# A nanobody against a Stp1/IreP family phosphatase

The target is a PP2C-type Ser/Thr phosphatase of the Stp1/IreP family from Periweissella, possibly a single domain of the full protein. The site is a largely helical surface that mixes hydrophobic side chains with polar and charged ones, and the binder is a nanobody (VHH).

Target sequence: MKVAFQSDIGTIRETNQDFVGTFKNQKGYKFAVVADGVGGQAAGDVASTMAVLHLGNQWELTEIASSAEAKTWLMDQVLAENAAILEASQRFRDLQGMATTLVSAMIFEDEVLMANIGDSRGYLLHDGTFRQLTTDHSLVNQLVQEGKIAPEDARLHPDKNVITRWLGVNDEAVLDTSTYATYPGDIILLATDGLTNLVTDAQISVILMSQMTLEEKVEELILKANQAGGRDNITVLLMERGEEVRAQ

Starting nanobody: DVQLVESGGGLVQPGGSLRLSCVASGFTFSNYFMGWVRQAPGKGLEWVSYIITEIRPFYADSVEGRFAISRDNAKNTLYLQMNRLKPEDTAVYYCAKEYYEYVGGKVVLKIIAGQGTQVTVSS

Predicted structure:
Amino acid sequence: MKVAFQSDIGTIRETNQDFVGTFKNQKGYKFAVVADGVGGQAAGDVASTMAVLHLGNQWELTEIASSAEAKTWLMDQVLAENAAILEASQRFRDLQGMATTLVSAMIFEDEVLMANIGDSRGYLLHDGTFRQLTTDHSLVNQLVQEGKIAPEDARLHPDKNVITRWLGVNDEAVLDTSTYATYPGDIILLATDGLTNLVTDAQISVILMSQMTLEEKVEELILKANQAGGRDNITVLLMERGEEVRAQ
Amino acid sequence: DVQLVESGGGLVQPGGSLRLSCVASGFTFSNYFMGWVRQAPGKGLEWVSYIITEIRPFYADSVEGRFAISRDNAKNTLYLQMNRLKPEDTAVYYCAKEYYEYVGGKVVLKIIAGQGTQVTVSS
Repeated sequence: MKVAFQSDIGTIRETNQDFVGTFKNQKGYKFAVVADGVGGQAAGDVASTMAVLHLGNQWELTEIASSAEAKTWLMDQVLAENAAILEASQRFRDLQGMATTLVSAMIFEDEVLMANIGDSRGYLLHDGTFRQLTTDHSLVNQLVQEGKIAPEDARLHPDKNVITRWLGVNDEAVLDTSTYATYPGDIILLATDGLTNLVTDAQISVILMSQMTLEEKVEELILKANQAGGRDNITVLLMERGEEVRAQ
Repeated sequence: DVQLVESGGGLVQPGGSLRLSCVASGFTFSNYFMGWVRQAPGKGLEWVSYIITEIRPFYADSVEGRFAISRDNAKNTLYLQMNRLKPEDTAVYYCAKEYYEYVGGKVVLKIIAGQGTQVTVSS
């Protein structure tokens, strides 16, 4: 599976509080992680970096070879990471209030384990259909689920950026996980809201289906977000499953 | 096989300076958070500073403005420059790396430290 990613500060922000990484364990299974940090005085970059590097470095030490085992491992590691972020935020004044979102993909032979906390997103492009795999932990998504606003009104809602779950806020770190089948030619997207708030799913889908290389698609997505205002940090990670493996 | 070896401690007068070093081995140094923890006589552990890879350093209130943490990834070495030292800075200083451990069936983040280096600030 090919991987390409970039993280861009955007046109407005003075610091980049997003972080992204890819990791491979002792069995060769890839783990891709994107985090969107938040916190006063730029402390969000510490939270996002802690989450990605701690989880990734620990993944590299494992011999895990199944999505079921990986799910259990990831849930345990995210609880430990939440505690680590909380502890660090209490010991250094400059880190007080730091938190981060998390969205990740673990790649196995014919499936992907998706996981998230917060409003950073994972998507799948399969056979021309582009759909979000993760569910946003956001106030507007909660309002849509409760029937209080229409789904099409969520992007323009005054509270569209209010997030309801974080790493580093409290003792709970409720990670959503789901597994999905993958097929040759599939593209997985992990992105922070700096992309998805400014570039629609339809616009993203057109870029992903184009004839560009995976790296050029990442660059084009970031360009579109910056052309649409670049108001936030922009992080994009793409994974493409290669062509058919011969089976007998 | 994580090994952390601190050095550079010693006896110094108030207002003096020391530079601590920590040589690390047994892990990929450049991608790990590193820090300094100290233990004053008869007291518990107090963490002093952390440095996260390409991100900026962080300090306890008691040392901010006087201490500077840095790292040289090519040499697998962490540093702590300590300036304007005070008698209250007297402690054993430990270089620290984080690790995960199972405790009671849960994963807990913990710290591996070296043997430490003694810093004594006295006239």

Numbering runs sequentially along each chain and follows no antibody scheme. All structures and binding outcomes here are computational estimates, and none has been measured. Each mutant is made from the running best, initially the starting nanobody, and compared with it.

## The polar face around target Asn57 and His54

Changing binder asparagine 31 to serine leaves predicted binding about the same. Asn31 has a backbone hydrogen bond with target Asn57, whereas serine only grazes that residue and target Leu53. Elsewhere, binder Val107 gains contact with target Gln77. The hydrogen bond seems either to contribute little or to be offset, and Asn31 stays.

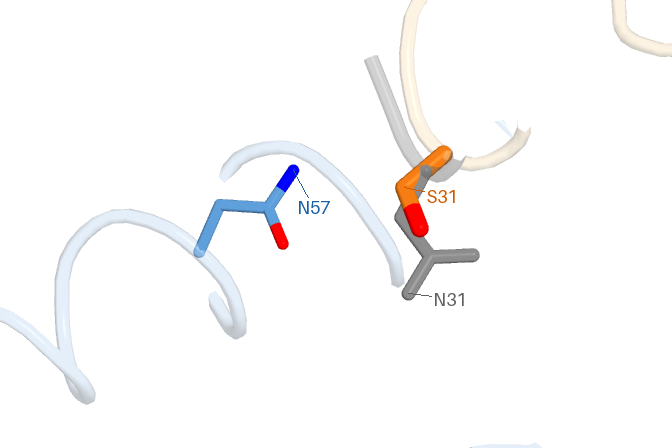
Binder asparagine 31 to serine near target Asn57, with the old side chain in gray, the new one in orange and the target's residues in blue. Here and below, any dashes link polar atoms that lie close in one sampled model; a bond that most other predictions lack is treated as absent in the text.

For binder glutamate 98 to tyrosine, the predicted effect is negative. Glu98 forms a hydrogen bond with target His54, and a bulky phenol may be a poor substitute for a carboxylate there. The mutant cannot be placed reliably on the target, so its contacts are unknown. Glu98 is kept.

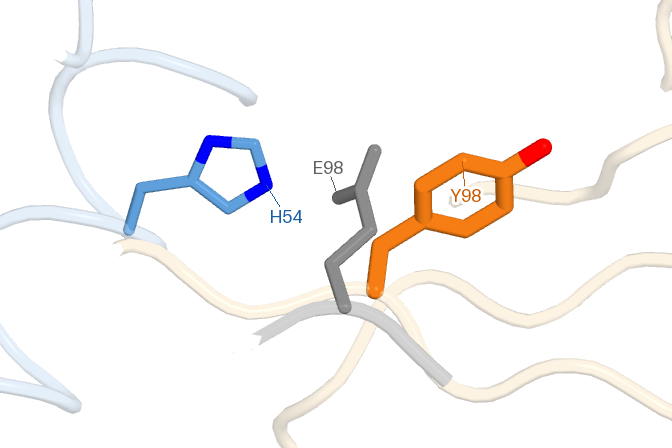
Binder glutamate 98 to tyrosine beside target His54, with the mutant laid onto the earlier design's pose.

## The binder's long loop, near target Asp76

Binder tyrosine 102 to serine makes no appreciable difference to predicted binding. The tyrosine only brushes target Asp76, and serine has no lasting contact, which suggests that the ring adds little to the interface. The running best is unchanged.

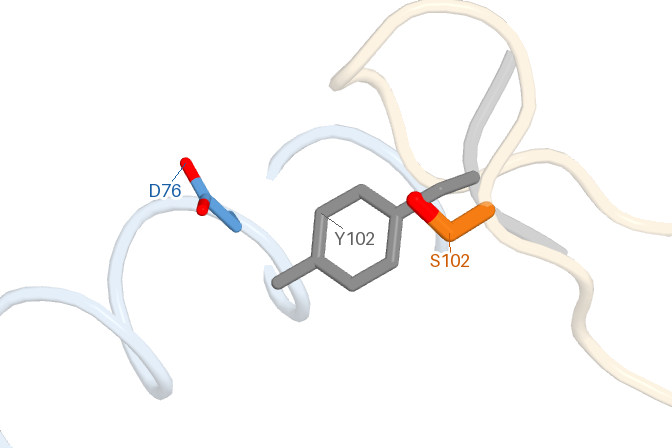
Binder tyrosine 102 to serine, shown with target Asp76.

The predicted effect of binder valine 108 to tryptophan is neutral. Neither side chain holds a contact with the target, so the added bulk appears to go unused. Binder Phe33 loses its packing against target Leu53 at no evident cost, and the substitution is not carried forward.

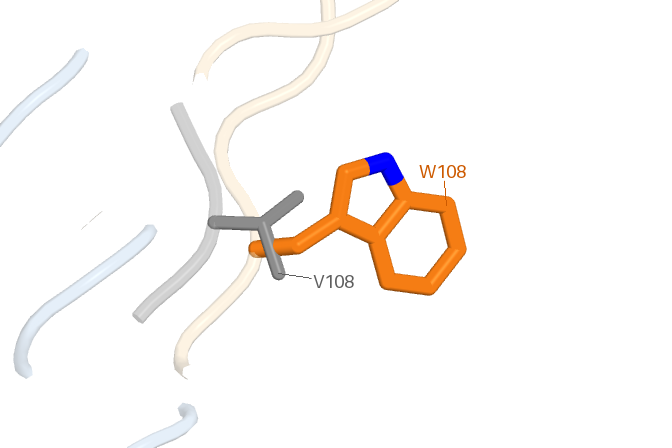
Binder valine 108 to tryptophan, with no target residue near enough to draw.

## The hydrophobic surfaces around target Met50 and Phe92

With binder phenylalanine 33 changed to methionine, predicted binding holds steady. The ring lies against target Thr49, Met50, Leu53 and His54, and methionine keeps all of these except Leu53. A flexible hydrophobic chain can apparently do much the same job, although Phe33 remains in the running best.

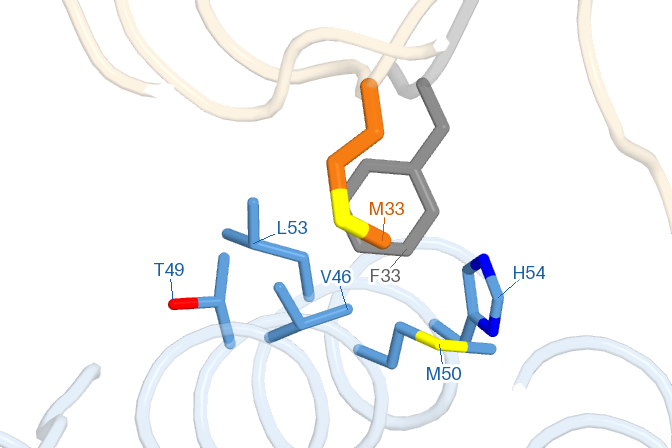
Binder phenylalanine 33 to methionine among target Val46, Thr49, Met50, Leu53 and His54.

Binder phenylalanine 58 to leucine is predicted to strengthen binding. Phenylalanine contacts target Val46, Phe92, Asp94 and Leu95, while leucine retains Phe92 and Leu95. The smaller, branched side chain may fit this hydrophobic pair more comfortably without crowding the charged Asp94, though the lost contacts do not in themselves explain a gain. This mutant becomes the running best.

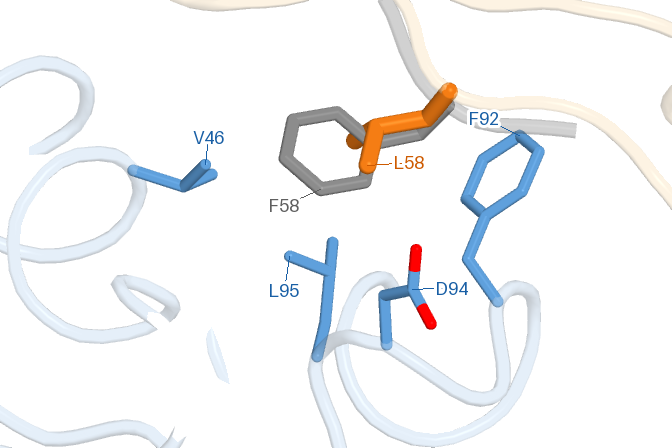
Binder phenylalanine 58 to leucine, with target Val46, Phe92, Asp94 and Leu95.

## Between the helices carrying target His54 and Ala80

Changing binder tyrosine 100 to threonine has a negative predicted effect. In the running best, Tyr100 rests against target His54, Gln58 and Ala80 and forms hydrogen bonds with His54 and Glu81. Threonine reaches only Ala80 and is probably too short to span the helices. Binder Glu98 also loses its hydrogen bond to target His54, while binder Val107 trades target Asp76 for Leu79 and binder Leu109 picks up target Glu87. The substitution is dropped.

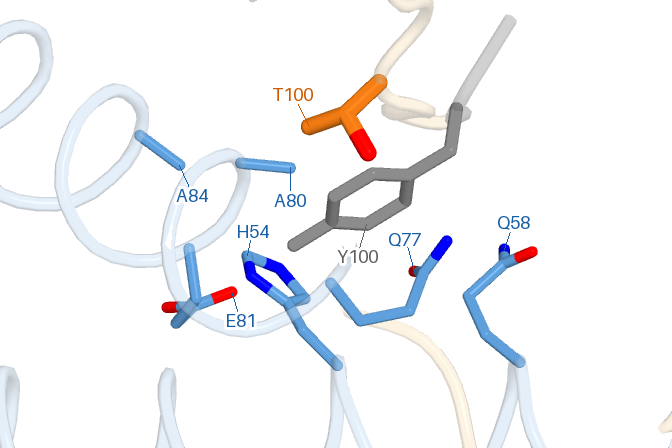
Binder tyrosine 100 to threonine, facing target His54, Gln58, Gln77, Ala80, Glu81 and Ala84.

Binder glutamate 98 to tyrosine, now in the Leu58 background, is predicted to weaken binding greatly. It again removes the carboxylate that bonds to target His54, and again the mutant's placement is too uncertain to interpret. The agreement across backgrounds suggests a need for that polar contact, a lack of room for the ring, or both. Glu98 stays.

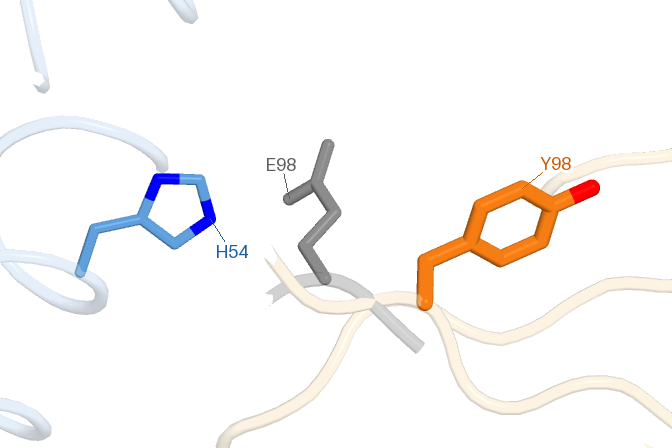
Binder glutamate 98 to tyrosine in the Leu58 background, beside target His54.

For binder tyrosine 100 to tryptophan, the predicted effect is positive. Tryptophan preserves the packing against target His54, Gln58 and Ala80 but gives up the hydrogen bonds to His54 and Glu81. Together with the threonine result, this suggests that a broad aromatic surface matters more here than those bonds do.

Changes elsewhere may also contribute. Binder Asn31 now packs against target Asn57 and forms a hydrogen bond with target Glu60, and binder Ile52 meets target Met50. Binder Tyr32, Phe33 and Leu109 lose their packing against target Asn57, Thr49 and Ala84, respectively. Trp100 joins Leu58 in the running best.

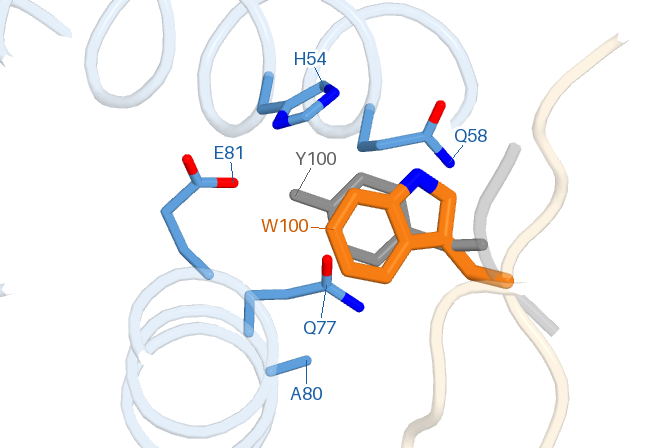
Binder tyrosine 100 to tryptophan, facing target His54, Gln58, Gln77, Ala80 and Glu81.

## Along the helix from target Leu53 to Leu61

Predicted binding is essentially unaffected by binder threonine 28 to leucine. Threonine has no persistent partner on the target, and leucine merely skims target Leu61, probably burying too little surface to matter. Thr28 is retained.

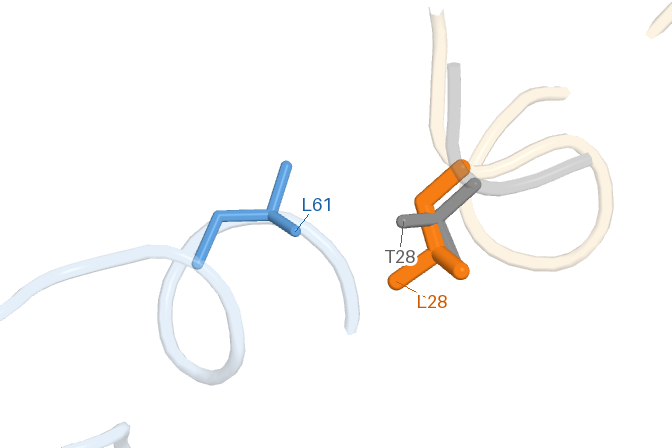
Binder threonine 28 to leucine near target Leu61.

Binder threonine 53 to leucine is predicted to weaken binding. The new side chain packs against the target's Leu53, which threonine only grazes, and binder Phe33 regains target Thr49. However, binder Asn31 loses its packing against target Asn57 and its hydrogen bond to target Glu60, and binder Ile52 parts from target Met50. The local gain may come at the expense of the wider fit, and the mutant is set aside.

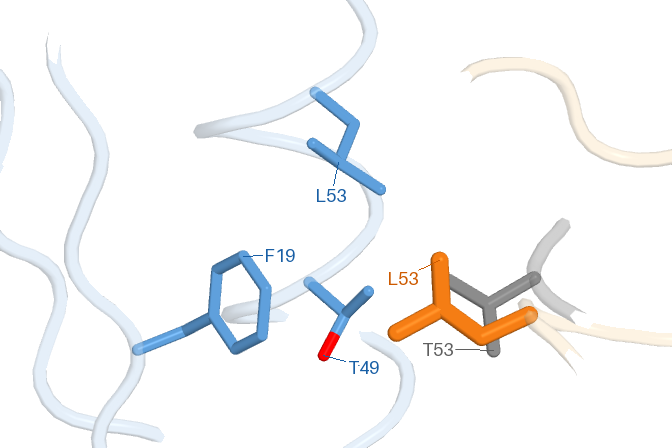
Binder threonine 53 to leucine, with target Phe19, Thr49 and Leu53.

The predicted effect of binder tryptophan 100 to asparagine is strongly negative. Packing against target His54, Gln58 and Ala80 shrinks to a faint touch on Ala80. The contacts that binder Asn31 and Ile52 gained with tryptophan disappear, while binder Tyr32 and Phe33 return to target Asn57 and Thr49. As with threonine, a small polar side chain seems unable to fill the space between the helices. Trp100 stays.

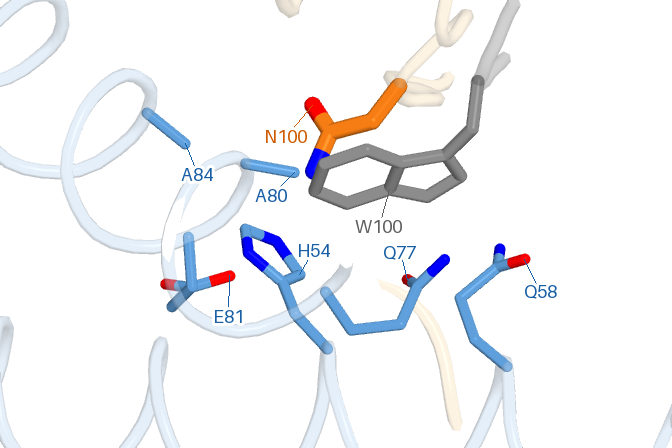
Binder tryptophan 100 to asparagine, facing target His54, Gln58, Gln77, Ala80, Glu81 and Ala84.

Changing binder tyrosine 32 to leucine is predicted to weaken binding. Tyr32 lies against target Leu61 in the running best, whereas leucine finds no stable contact. Neighboring binder Asn31 loses its packing against target Asn57 and its hydrogen bond to target Glu60, although binder Trp47 gains target Phe92. The ring may both reach the helix and help position its own loop, and it is kept.

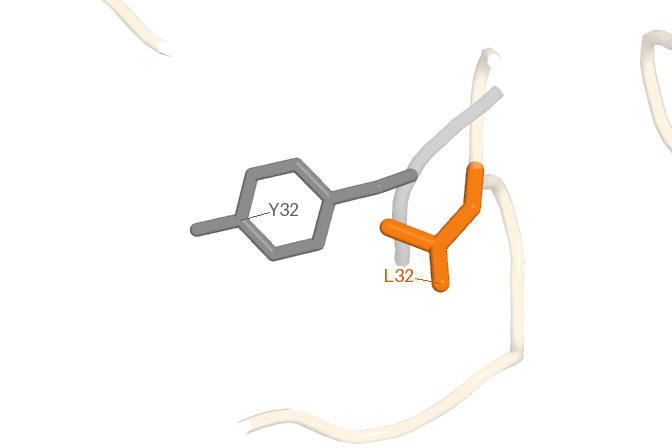
Binder tyrosine 32 to leucine, with the old binder laid onto the new pose and no target residue near enough to draw.

Binder threonine 53 to histidine has a neutral predicted effect. Like leucine at this position, histidine packs against target Leu53 and costs binder Asn31 its packing against target Asn57. It spares the contacts with target Glu60 and Met50, however, which may explain why it is tolerated. Neither larger residue improves on threonine, which remains.

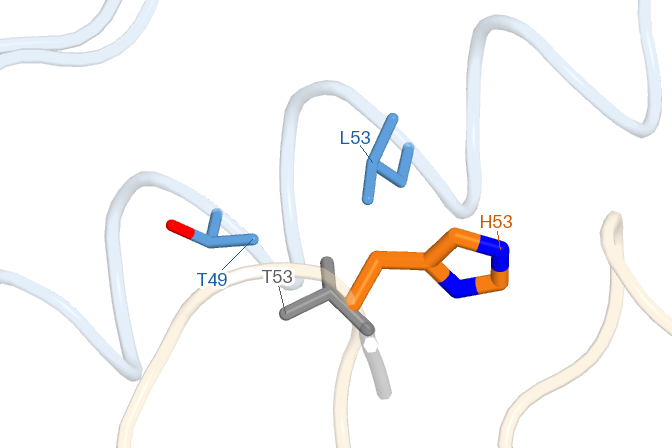
Binder threonine 53 to histidine, with target Thr49 and Leu53.

## The charged margins around target Arg91 and Glu60

For binder leucine 109 to histidine, the predicted effect is negative. Leucine lightly touches target His54 and Ala84, while histidine makes similarly faint contact with target Glu87 and Arg91. Binder Glu98 exchanges its hydrogen bond to target His54 for a salt bridge with Arg91, and binder Trp100 leaves His54 and gains Ala84. Binder Phe33 recovers target Thr49, but binder Ile52 loses target Met50. The new salt bridge apparently fails to make up for the disruption around His54, and Leu109 is retained.

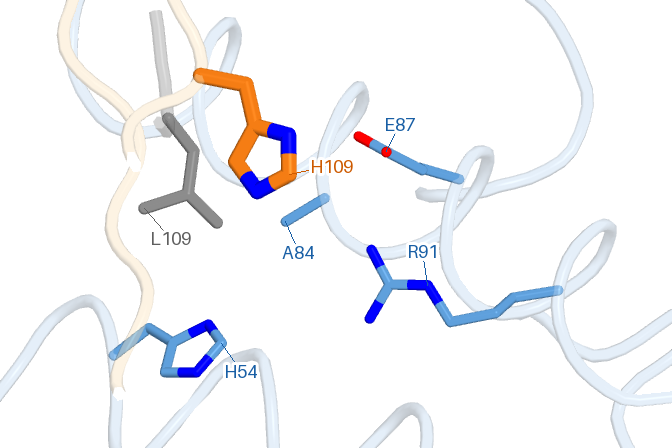
Binder leucine 109 to histidine among target His54, Ala84, Glu87 and Arg91.

Binder asparagine 31 to lysine is predicted to strengthen binding. Like asparagine, lysine packs against target Asn57 and shares a backbone hydrogen bond with it, but the hydrogen bond to target Glu60 becomes a salt bridge. Binder Leu109 also regains its packing against target Ala84. A long, positively charged side chain plausibly suits this acidic margin, offering a reach and charge that serine, neutral in the earlier background, lacks. Lys31 is carried forward.

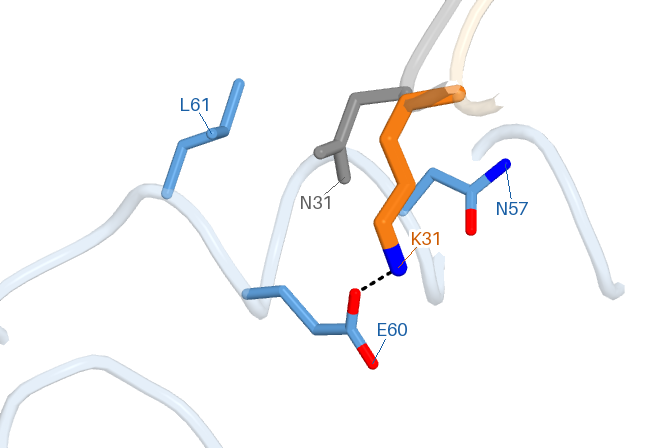
Binder asparagine 31 to lysine, with target Asn57, Glu60 and Leu61.

## The interface as a whole

The best design of the series combines asparagine 31 to lysine, phenylalanine 58 to leucine and tyrosine 100 to tryptophan. Its predicted binding ranks far above that of the starting nanobody, although confidence in the modelled interface is only moderate.

Final nanobody: DVQLVESGGGLVQPGGSLRLSCVASGFTFSKYFMGWVRQAPGKGLEWVSYIITEIRPLYADSVEGRFAISRDNAKNTLYLQMNRLKPEDTAVYYCAKEYWEYVGGKVVLKIIAGQGTQVTVSS

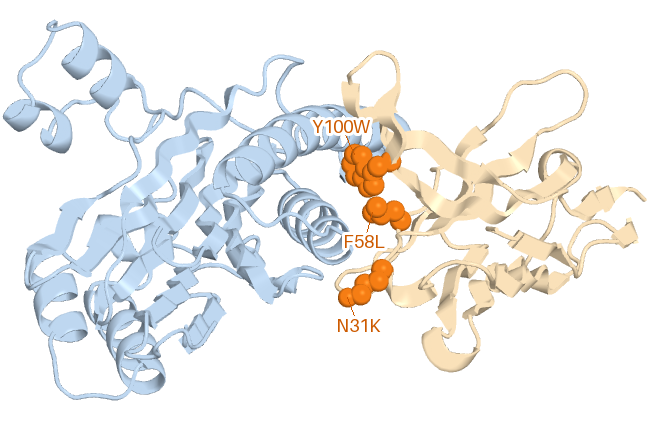
The whole final complex, with the target in pale blue, the binder in pale orange and the side chains that differ from the start as orange spheres.

The predictions favor a large aromatic residue at binder position 100, with tryptophan the best of those tried, lying across target His54, Gln58 and Ala80. Beside it they favor Glu98 as a hydrogen-bond partner for target His54. Leucine is preferred to phenylalanine at binder position 58, where the final model has it against target Val46, Phe92 and Leu95. Position 31 does best with a lysine that can reach target Glu60, while position 33 accepts either phenylalanine or methionine over target Met50 and His54.

The final model also has salt bridges from binder Arg56 to target Asp45 and from binder Asp61 to target Arg93, and it places binder Glu64 near the like-charged target Asp94. No mutant tests these positions, so their importance is unknown.

The predictions argue against small polar residues at binder position 100, tyrosine at 98, leucine at 32 or 53, and histidine at 109, and show no gain from the substitutions tried at the peripheral positions 28, 102 and 108. Overall, they favor side chains that fit locally while preserving the contacts with target His54 and Glu60.